# Designing a nanobody against a phosphoenolpyruvate carboxykinase domain

The surface this nanobody covers lies near the target's C-terminus: a helical face rich in charged side chains, an exposed tyrosine, and the loop that ends the chain. The target is a phosphoenolpyruvate carboxykinase C-terminal P-loop domain-containing protein. All structures and outcomes here are predictions from a model, and none has been tested in an experiment.

Target sequence: MTKKRPEGKVINWKGEVWDPSMGDDKTPLAHPNSRFTVSVDQCPAKDPAWDDPNGVPISAIIFGGRRETTVPLVFQTKDWNHGVLVGATVASEKTAAAEGADVGQLRFDPFAMLPFAGYNMGDYFNHWLSMPDRVKDSSKLPKIFHVNWFRKDTEGKFMWPGFGENSRVLKWIVDRLEHPEDKNLYESTPIGFVPKPESLDLSGIENEVKGGVMEKLLKVDNESYLSEVGKARGYFERFGERFPAKLTKELDDLEYRLRRNEGI

Starting nanobody: QVQLQESGGGLVQAGGSLRLSCAASGSTFIFYARDWDRQAPGKQRELVATIYDDGKTEYADSVKGRFTISRDNAKNTVYLQMNSLKPEDTAVYYCNAVEKLSAGKWYDYWGQGTQVTVSS

Numbering runs sequentially along each chain and follows no antibody scheme. At the start, the binder's Tyr32, Ala33, Tyr52, Val98 and Trp106 gather around target Tyr256. Binder Asp35 and Asp37 form salt bridges with target Arg260, while binder Leu47, Thr50, Tyr52 and Glu58 meet target Glu262.

Each trial mutates the template, meaning the best design so far, and is compared with it.

## Trial 1: Y32I/D35T

With Y32I/D35T in CDR1, predicted affinity falls sharply. In the template, Tyr32 hydrogen-bonds to target Asp253 and the backbone of Asp252, and rests against Tyr256. Binder Asp35 hydrogen-bonds to that tyrosine and pairs with target Arg260.

Isoleucine has neither ring nor hydroxyl, and threonine has no charge, so either could be costly. The variant cannot be placed reliably on the target, which leaves its contacts unknown. The template stays.

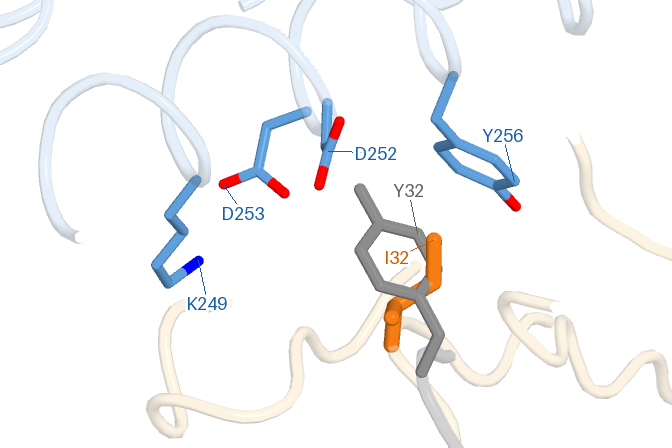
Y32I beside target Asp252, Asp253 and Tyr256, with the old side chain gray, the new one orange and target residues blue. Here and below, any dashes link polar atoms that lie close in one sampled model; the description keeps to bonds found in a majority of the models.

## Trial 2: Y52N/D54G/K56R

Predicted affinity falls steeply with the CDR2 mutations Y52N/D54G/K56R, and no dependable pose emerges. The template's Tyr52 lies against target Tyr256 and hydrogen-bonds to Glu262. Binder Asp54 only grazes target Lys249, and binder Lys56 sits near the like charge of target Lys78.

Asparagine probably cannot cover the same surface as the ring. Glycine may also loosen the loop, and arginine keeps the positive charge near Lys78.

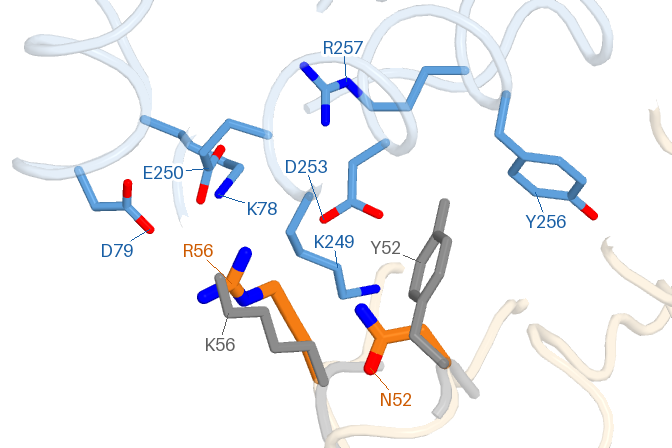
K56R and Y52N with target Lys78, Asp79, Tyr256 and Arg257.

## Trial 3: V98T/A103Q/W106S

V98T/A103Q/W106S changes CDR3, and predicted affinity falls. In the template, Val98 touches target Tyr256, Ala103 touches Arg233, and Trp106 spreads over Glu255, Tyr256 and Arg259.

All the replacements are polar, and serine is far smaller than tryptophan. Lost packing is a plausible cause, although the variant's position is too uncertain to confirm it.

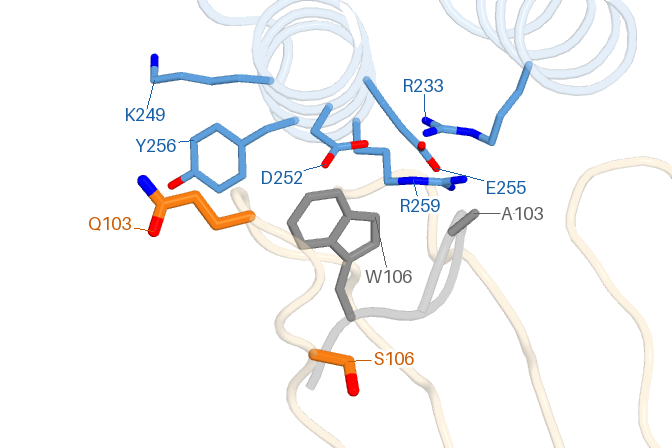
W106S and A103Q near target Arg233, Glu255, Tyr256 and Arg259.

## Trial 4: Y32M/A33M/G104S

Y32M/A33M/G104S brings a large fall in predicted affinity. Methionine cannot reproduce the hydrogen bonds of the Tyr32 hydroxyl, and at position 33 it adds bulk where alanine already meets target Tyr256.

The template's Gly104 hydrogen-bonds through its backbone to target Arg259. Serine keeps those backbone atoms but allows fewer loop conformations. With no trustworthy pose, these explanations remain inferences.

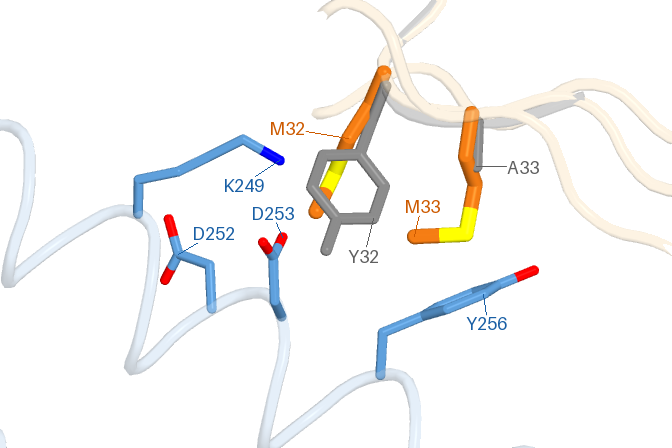
Y32M and A33M laid onto the template's pose, near target Asp252, Asp253 and Tyr256.

## Trial 5: Y52W/W106I

For Y52W/W106I, predicted affinity falls a long way, and the binding geometry is unresolved. Both binder positions hold aromatic rings against target Tyr256 in the template.

Tryptophan enlarges the ring at 52, whereas isoleucine replaces the flat surface at 106 with a short, branched one that may cover the helix poorly. This pair alone cannot tell us which mutation is responsible.

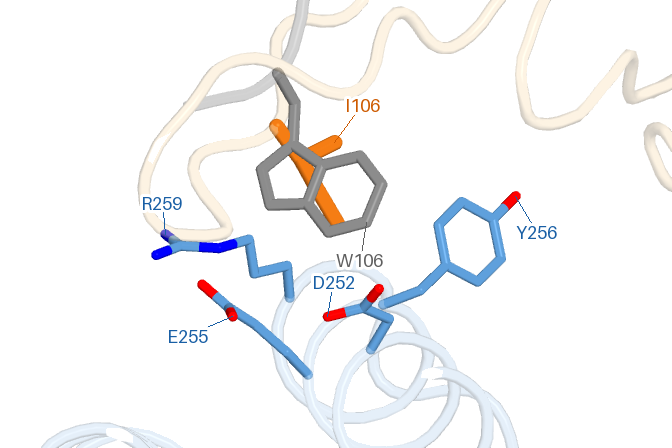
W106I facing target Asp252, Glu255, Tyr256 and Arg259.

## Trial 6: E58V/W106Y

Predicted affinity rises with E58V/W106Y. Binder Tyr106 keeps the packing on target Glu255 and Arg259, gives up Tyr256, and adds a hydrogen bond to the backbone of Asp252. The backbone of binder Gly104 now bonds to target Glu255.

In CDR2, Val58 loses the salt bridge that glutamate made with target Lys78 but still lies against Glu262. Removing an acid beside another acid may help, as may the new hydroxyl at 106. Both mutations enter the template.

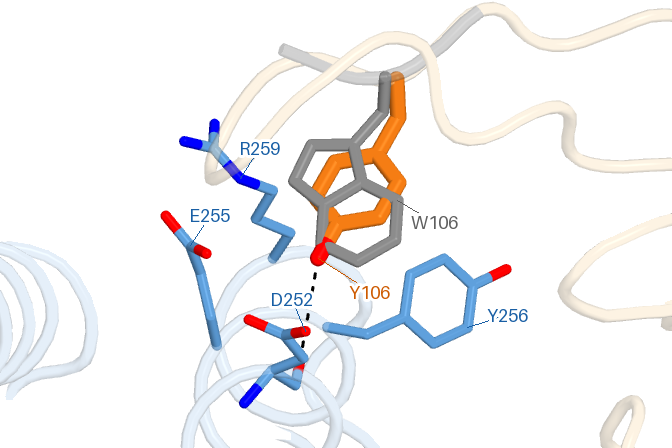
W106Y alongside target Asp252, Glu255, Tyr256 and Arg259.

## Trial 7: Y32K/K56Q/G104Q/Y106Q

Y32K/K56Q/G104Q/Y106Q makes predicted affinity fall heavily, leaving no credible pose. The binder loses the rings at 32 and 106, both of which pack on the helix and bond to the backbone of target Asp252. Lysine and glutamine can donate hydrogen bonds, but their flexible chains probably hold the geometry less well.

Gln56 removes a like charge near target Lys78, along with the charge that pairs with Glu250 in this template. Gln104 adds a side chain where the backbone approaches target Glu255.

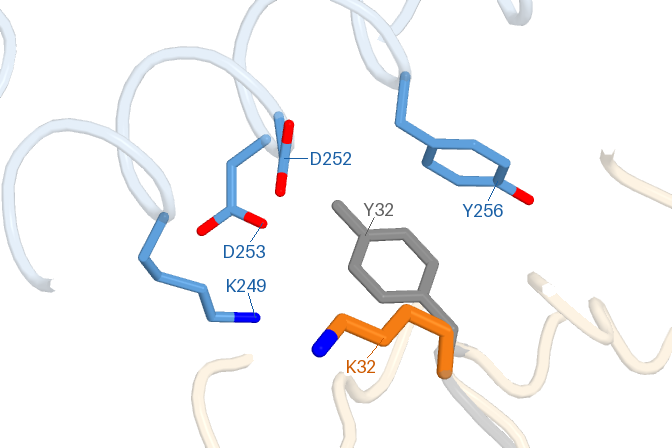
Y32K superimposed on the template's pose, with target Lys249, Asp252, Asp253 and Tyr256.

## Trial 8: Y32F/V58E/K100R/G104L

With Y32F/V58E/K100R/G104L, predicted affinity falls substantially. Phe32 keeps the ring but lacks the hydroxyl, and Glu58 returns an acid to the neighborhood of target Glu262. Arg100 preserves the charge with which lysine pairs to target Asp252, while Leu104 may crowd the helix.

The variant has no reliable placement. Although Y32F is a neat chemical test of the hydroxyl, the accompanying mutations prevent us from reading it as one.

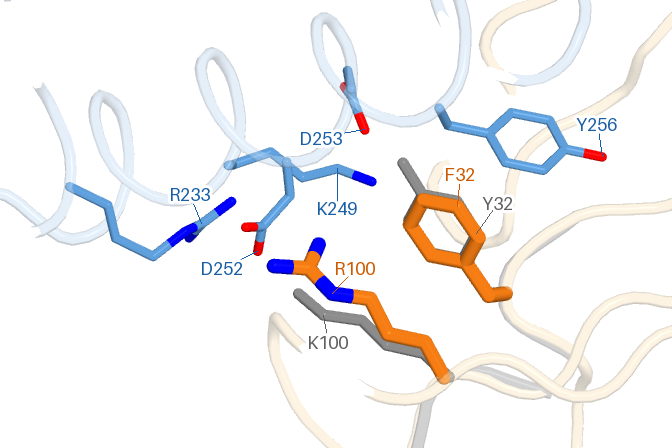
Y32F and K100R overlaid on the template's pose, near target Asp252, Asp253 and Tyr256.

## Trial 9: D35T/Y52W/K100R

D35T/Y52W/K100R produces a rise in predicted affinity. Binder Trp52 keeps tyrosine's contacts with target Tyr256 and Glu262, including the hydrogen bond to the latter, and extends over Asp253 and Arg257. Arg100 retains the salt bridge to target Asp252, though not lysine's packing. Thr35 gives up the bonds to target Tyr256 and Arg260 and hardly reaches either.

Elsewhere, binder Lys56 pairs with target Asp79, the Gly104 backbone bonds to Asp252, and binder Asp61 nears the like charge of Glu187. Binder Asp54 eases away from target Lys249 and Asp253, and Ala103 from Arg233.

The broader ring may outweigh these losses. All three mutations are carried forward, and each has already appeared in a losing combination: a poor result for a group does not condemn every member.

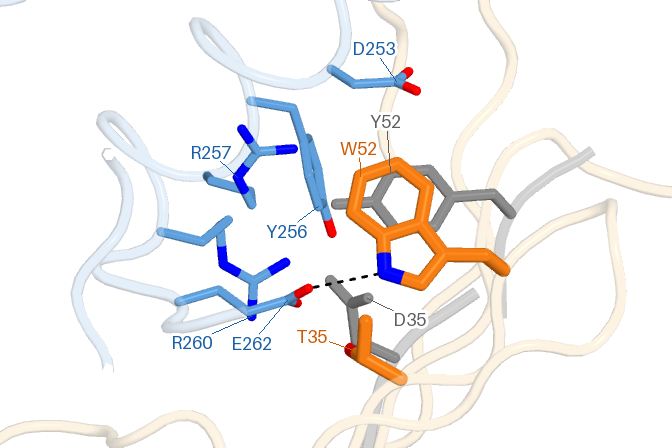
Y52W and D35T among target Asp253, Tyr256, Arg257, Arg260 and Glu262.

## Trial 10: A33V/W52H/G104W/D108Y

Predicted affinity falls markedly with A33V/W52H/G104W/D108Y, and the model settles on no convincing pose. His52 shrinks the ring that spans target Asp253 to Glu262, while Trp104 puts a very large group where glycine's backbone bonds to target Asp252. Either could disturb the fit.

The other sites offer fewer clues: in this template Ala33 only brushes target Tyr256, and Asp108 has no lasting contact.

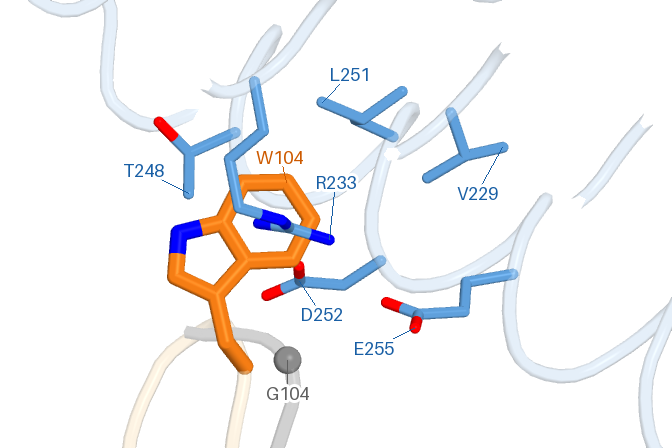
G104W placed on the template's pose, near target Arg233, Thr248, Asp252 and Glu255.

## Trial 11: T35D/V58M/G104D

T35D/V58M/G104D gives a steep fall in predicted affinity, with the complex left undefined. Asp35 restores a residue that once paired with target Arg260, and Met58 lengthens the side chain beside Glu262.

Asp104 both replaces glycine and brings negative charge toward target Asp252 and Glu255. Repulsion could contribute, but variants with neutral residues here also fare badly, so crowding or loop strain is the more general inference.

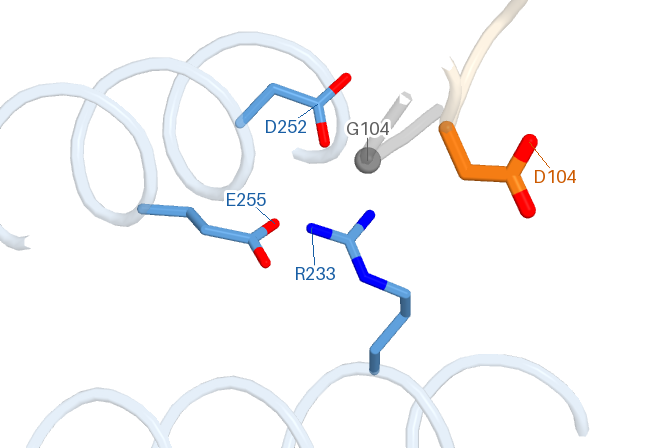
G104D mapped onto the template's pose, beside target Arg233, Asp252 and Glu255.

## Trial 12: F29K/L101P/A103P/Y107I

With F29K/L101P/A103P/Y107I, predicted affinity rises. Binder Pro103 packs against target Thr248, which alanine scarcely reached. Positions 29, 101 and 107 make no persistent target contact before or after.

Unchanged binder residues gain contacts: Tyr32 packs on target Lys249, Arg100 packs on Asp252, and Tyr106 hydrogen-bonds to Glu255. Proline restricts the backbone, so the two prolines may hold CDR3 in a suitable shape, though no mutation is tested alone. All four join the template.

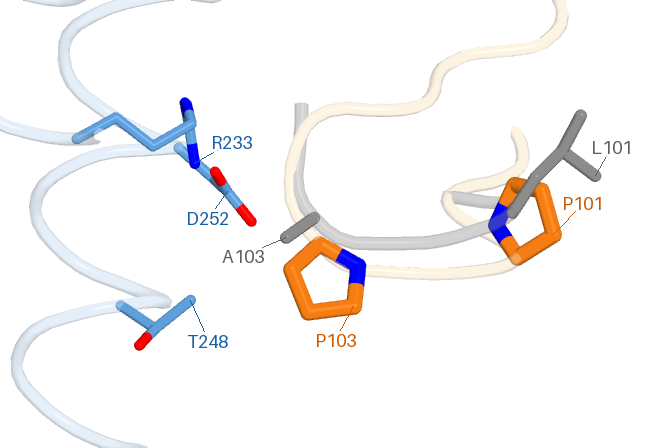
A103P and L101P with target Arg233, Thr248 and Asp252.

## Trial 13: W52Y/V58E/Y106F/I107L

W52Y/V58E/Y106F/I107L causes a large fall in predicted affinity. Binder Tyr52 keeps target Tyr256 and Glu262 but no longer covers Asp253 or Arg257. Phe106 still packs along the helix, now including Tyr256, yet loses the hydrogen bonds to Glu255 and the Asp252 backbone.

Binder Glu58 lies against target Glu262 without recovering its salt bridge to Lys78, and Leu107 stays out of contact. Tyr32, though unchanged, loses its packing on target Lys249 and its bonds to the Asp252 and Asp253 backbone. Conservative-looking swaps thus seem able to loosen other parts of the interface.

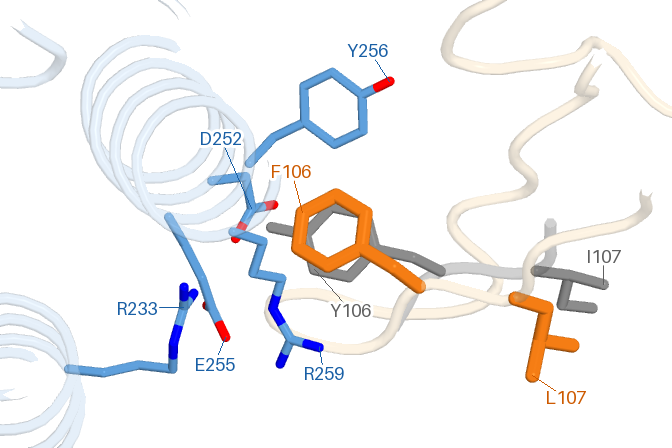
Y106F and I107L near target Asp252, Glu255, Tyr256 and Arg259.

## Trial 14: Y32D/N96G/G104T/Y106F

For Y32D/N96G/G104T/Y106F, predicted affinity falls sharply, and no pose is well supported. Binder Asp32 replaces a ring with an acid beside target Asp252 and Asp253, and Phe106 again lacks the bonding hydroxyl.

Branched Thr104 may hinder the backbone's approach to target Asp252. The template's Asn96 only skims target Tyr256 and Arg260, so contacts say little about N96G.

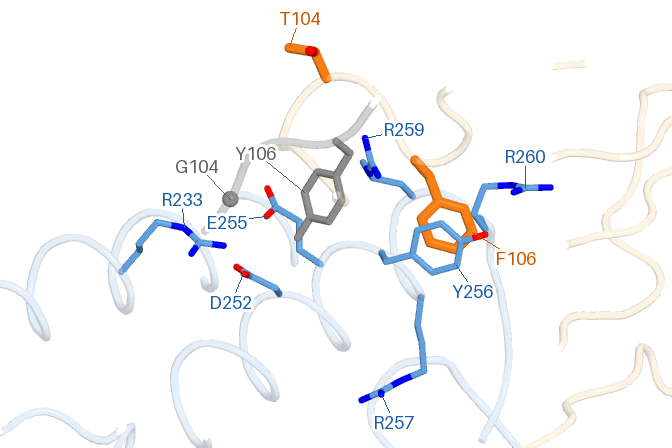
Y106F and G104T set onto the template's pose, with target Asp252, Glu255, Tyr256 and Arg259.

## Trial 15: Y32T/A33V/V58A/P103G

Predicted affinity falls greatly with Y32T/A33V/V58A/P103G, and the binder's placement becomes uncertain. Thr32 has a hydroxyl, but is probably too short to reach tyrosine's partners. Val33 adds bulk against target Tyr256, Ala58 offers less surface to Glu262, and Gly103 removes the proline ring that meets Thr248. The template is unchanged.

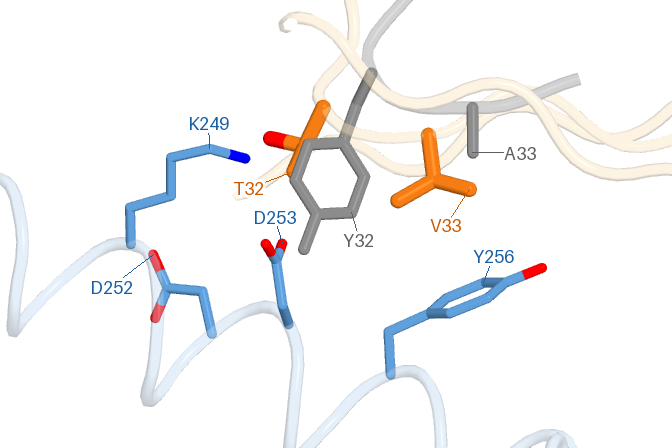
Y32T and A33V beside target Lys249, Asp252, Asp253 and Tyr256.

## The overall best design

The best design comes from trial 12 and carries F29K/D35T/Y52W/E58V/K100R/L101P/A103P/W106Y/Y107I. Its predicted affinity is far above that of the start, and its interface is modelled with confidence.

Final nanobody: QVQLQESGGGLVQAGGSLRLSCAASGSTKIFYARTWDRQAPGKQRELVATIWDDGKTVYADSVKGRFTISRDNAKNTVYLQMNSLKPEDTAVYYCNAVERPSPGKYIDYWGQGTQVTVSS

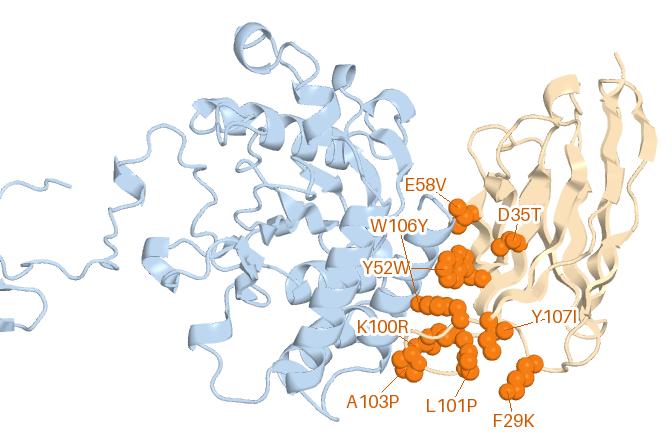
The final complex, with the target pale blue, the binder pale orange and side chains that differ from the start as orange spheres.

## What this target wants from a binder

The predictions favor aromatic side chains that both pack and hydrogen-bond. On the binder, these are Tyr32 at target Asp252, Asp253 and Tyr256, Trp52 reaching from Asp253 to Glu262, and Tyr106 along Asp252, Glu255 and Arg259. Small nonpolar residues fill in, with Ala33 and Val98 against target Tyr256 and Val58 against Glu262.

Complementary charges surround this core. The favored design pairs binder Asp37 with target Arg260, Asp53 with Lys249, Lys56 with Asp79, and Arg100 with Asp252. The starting salt bridges at binder positions 35 and 58 appear dispensable. In CDR3, the models favor glycine at 104, whose backbone bonds to the helix, with prolines at 101 and 103.

The predictions argue against replacing binder Tyr32 or Gly104, enlarging Ala33, shrinking the ring at 52, returning an acid to 58, or removing the ring or hydroxyl at 106. Every trial changes several residues, so these preferences are patterns across combinations, and the contribution of each single mutation remains uncertain.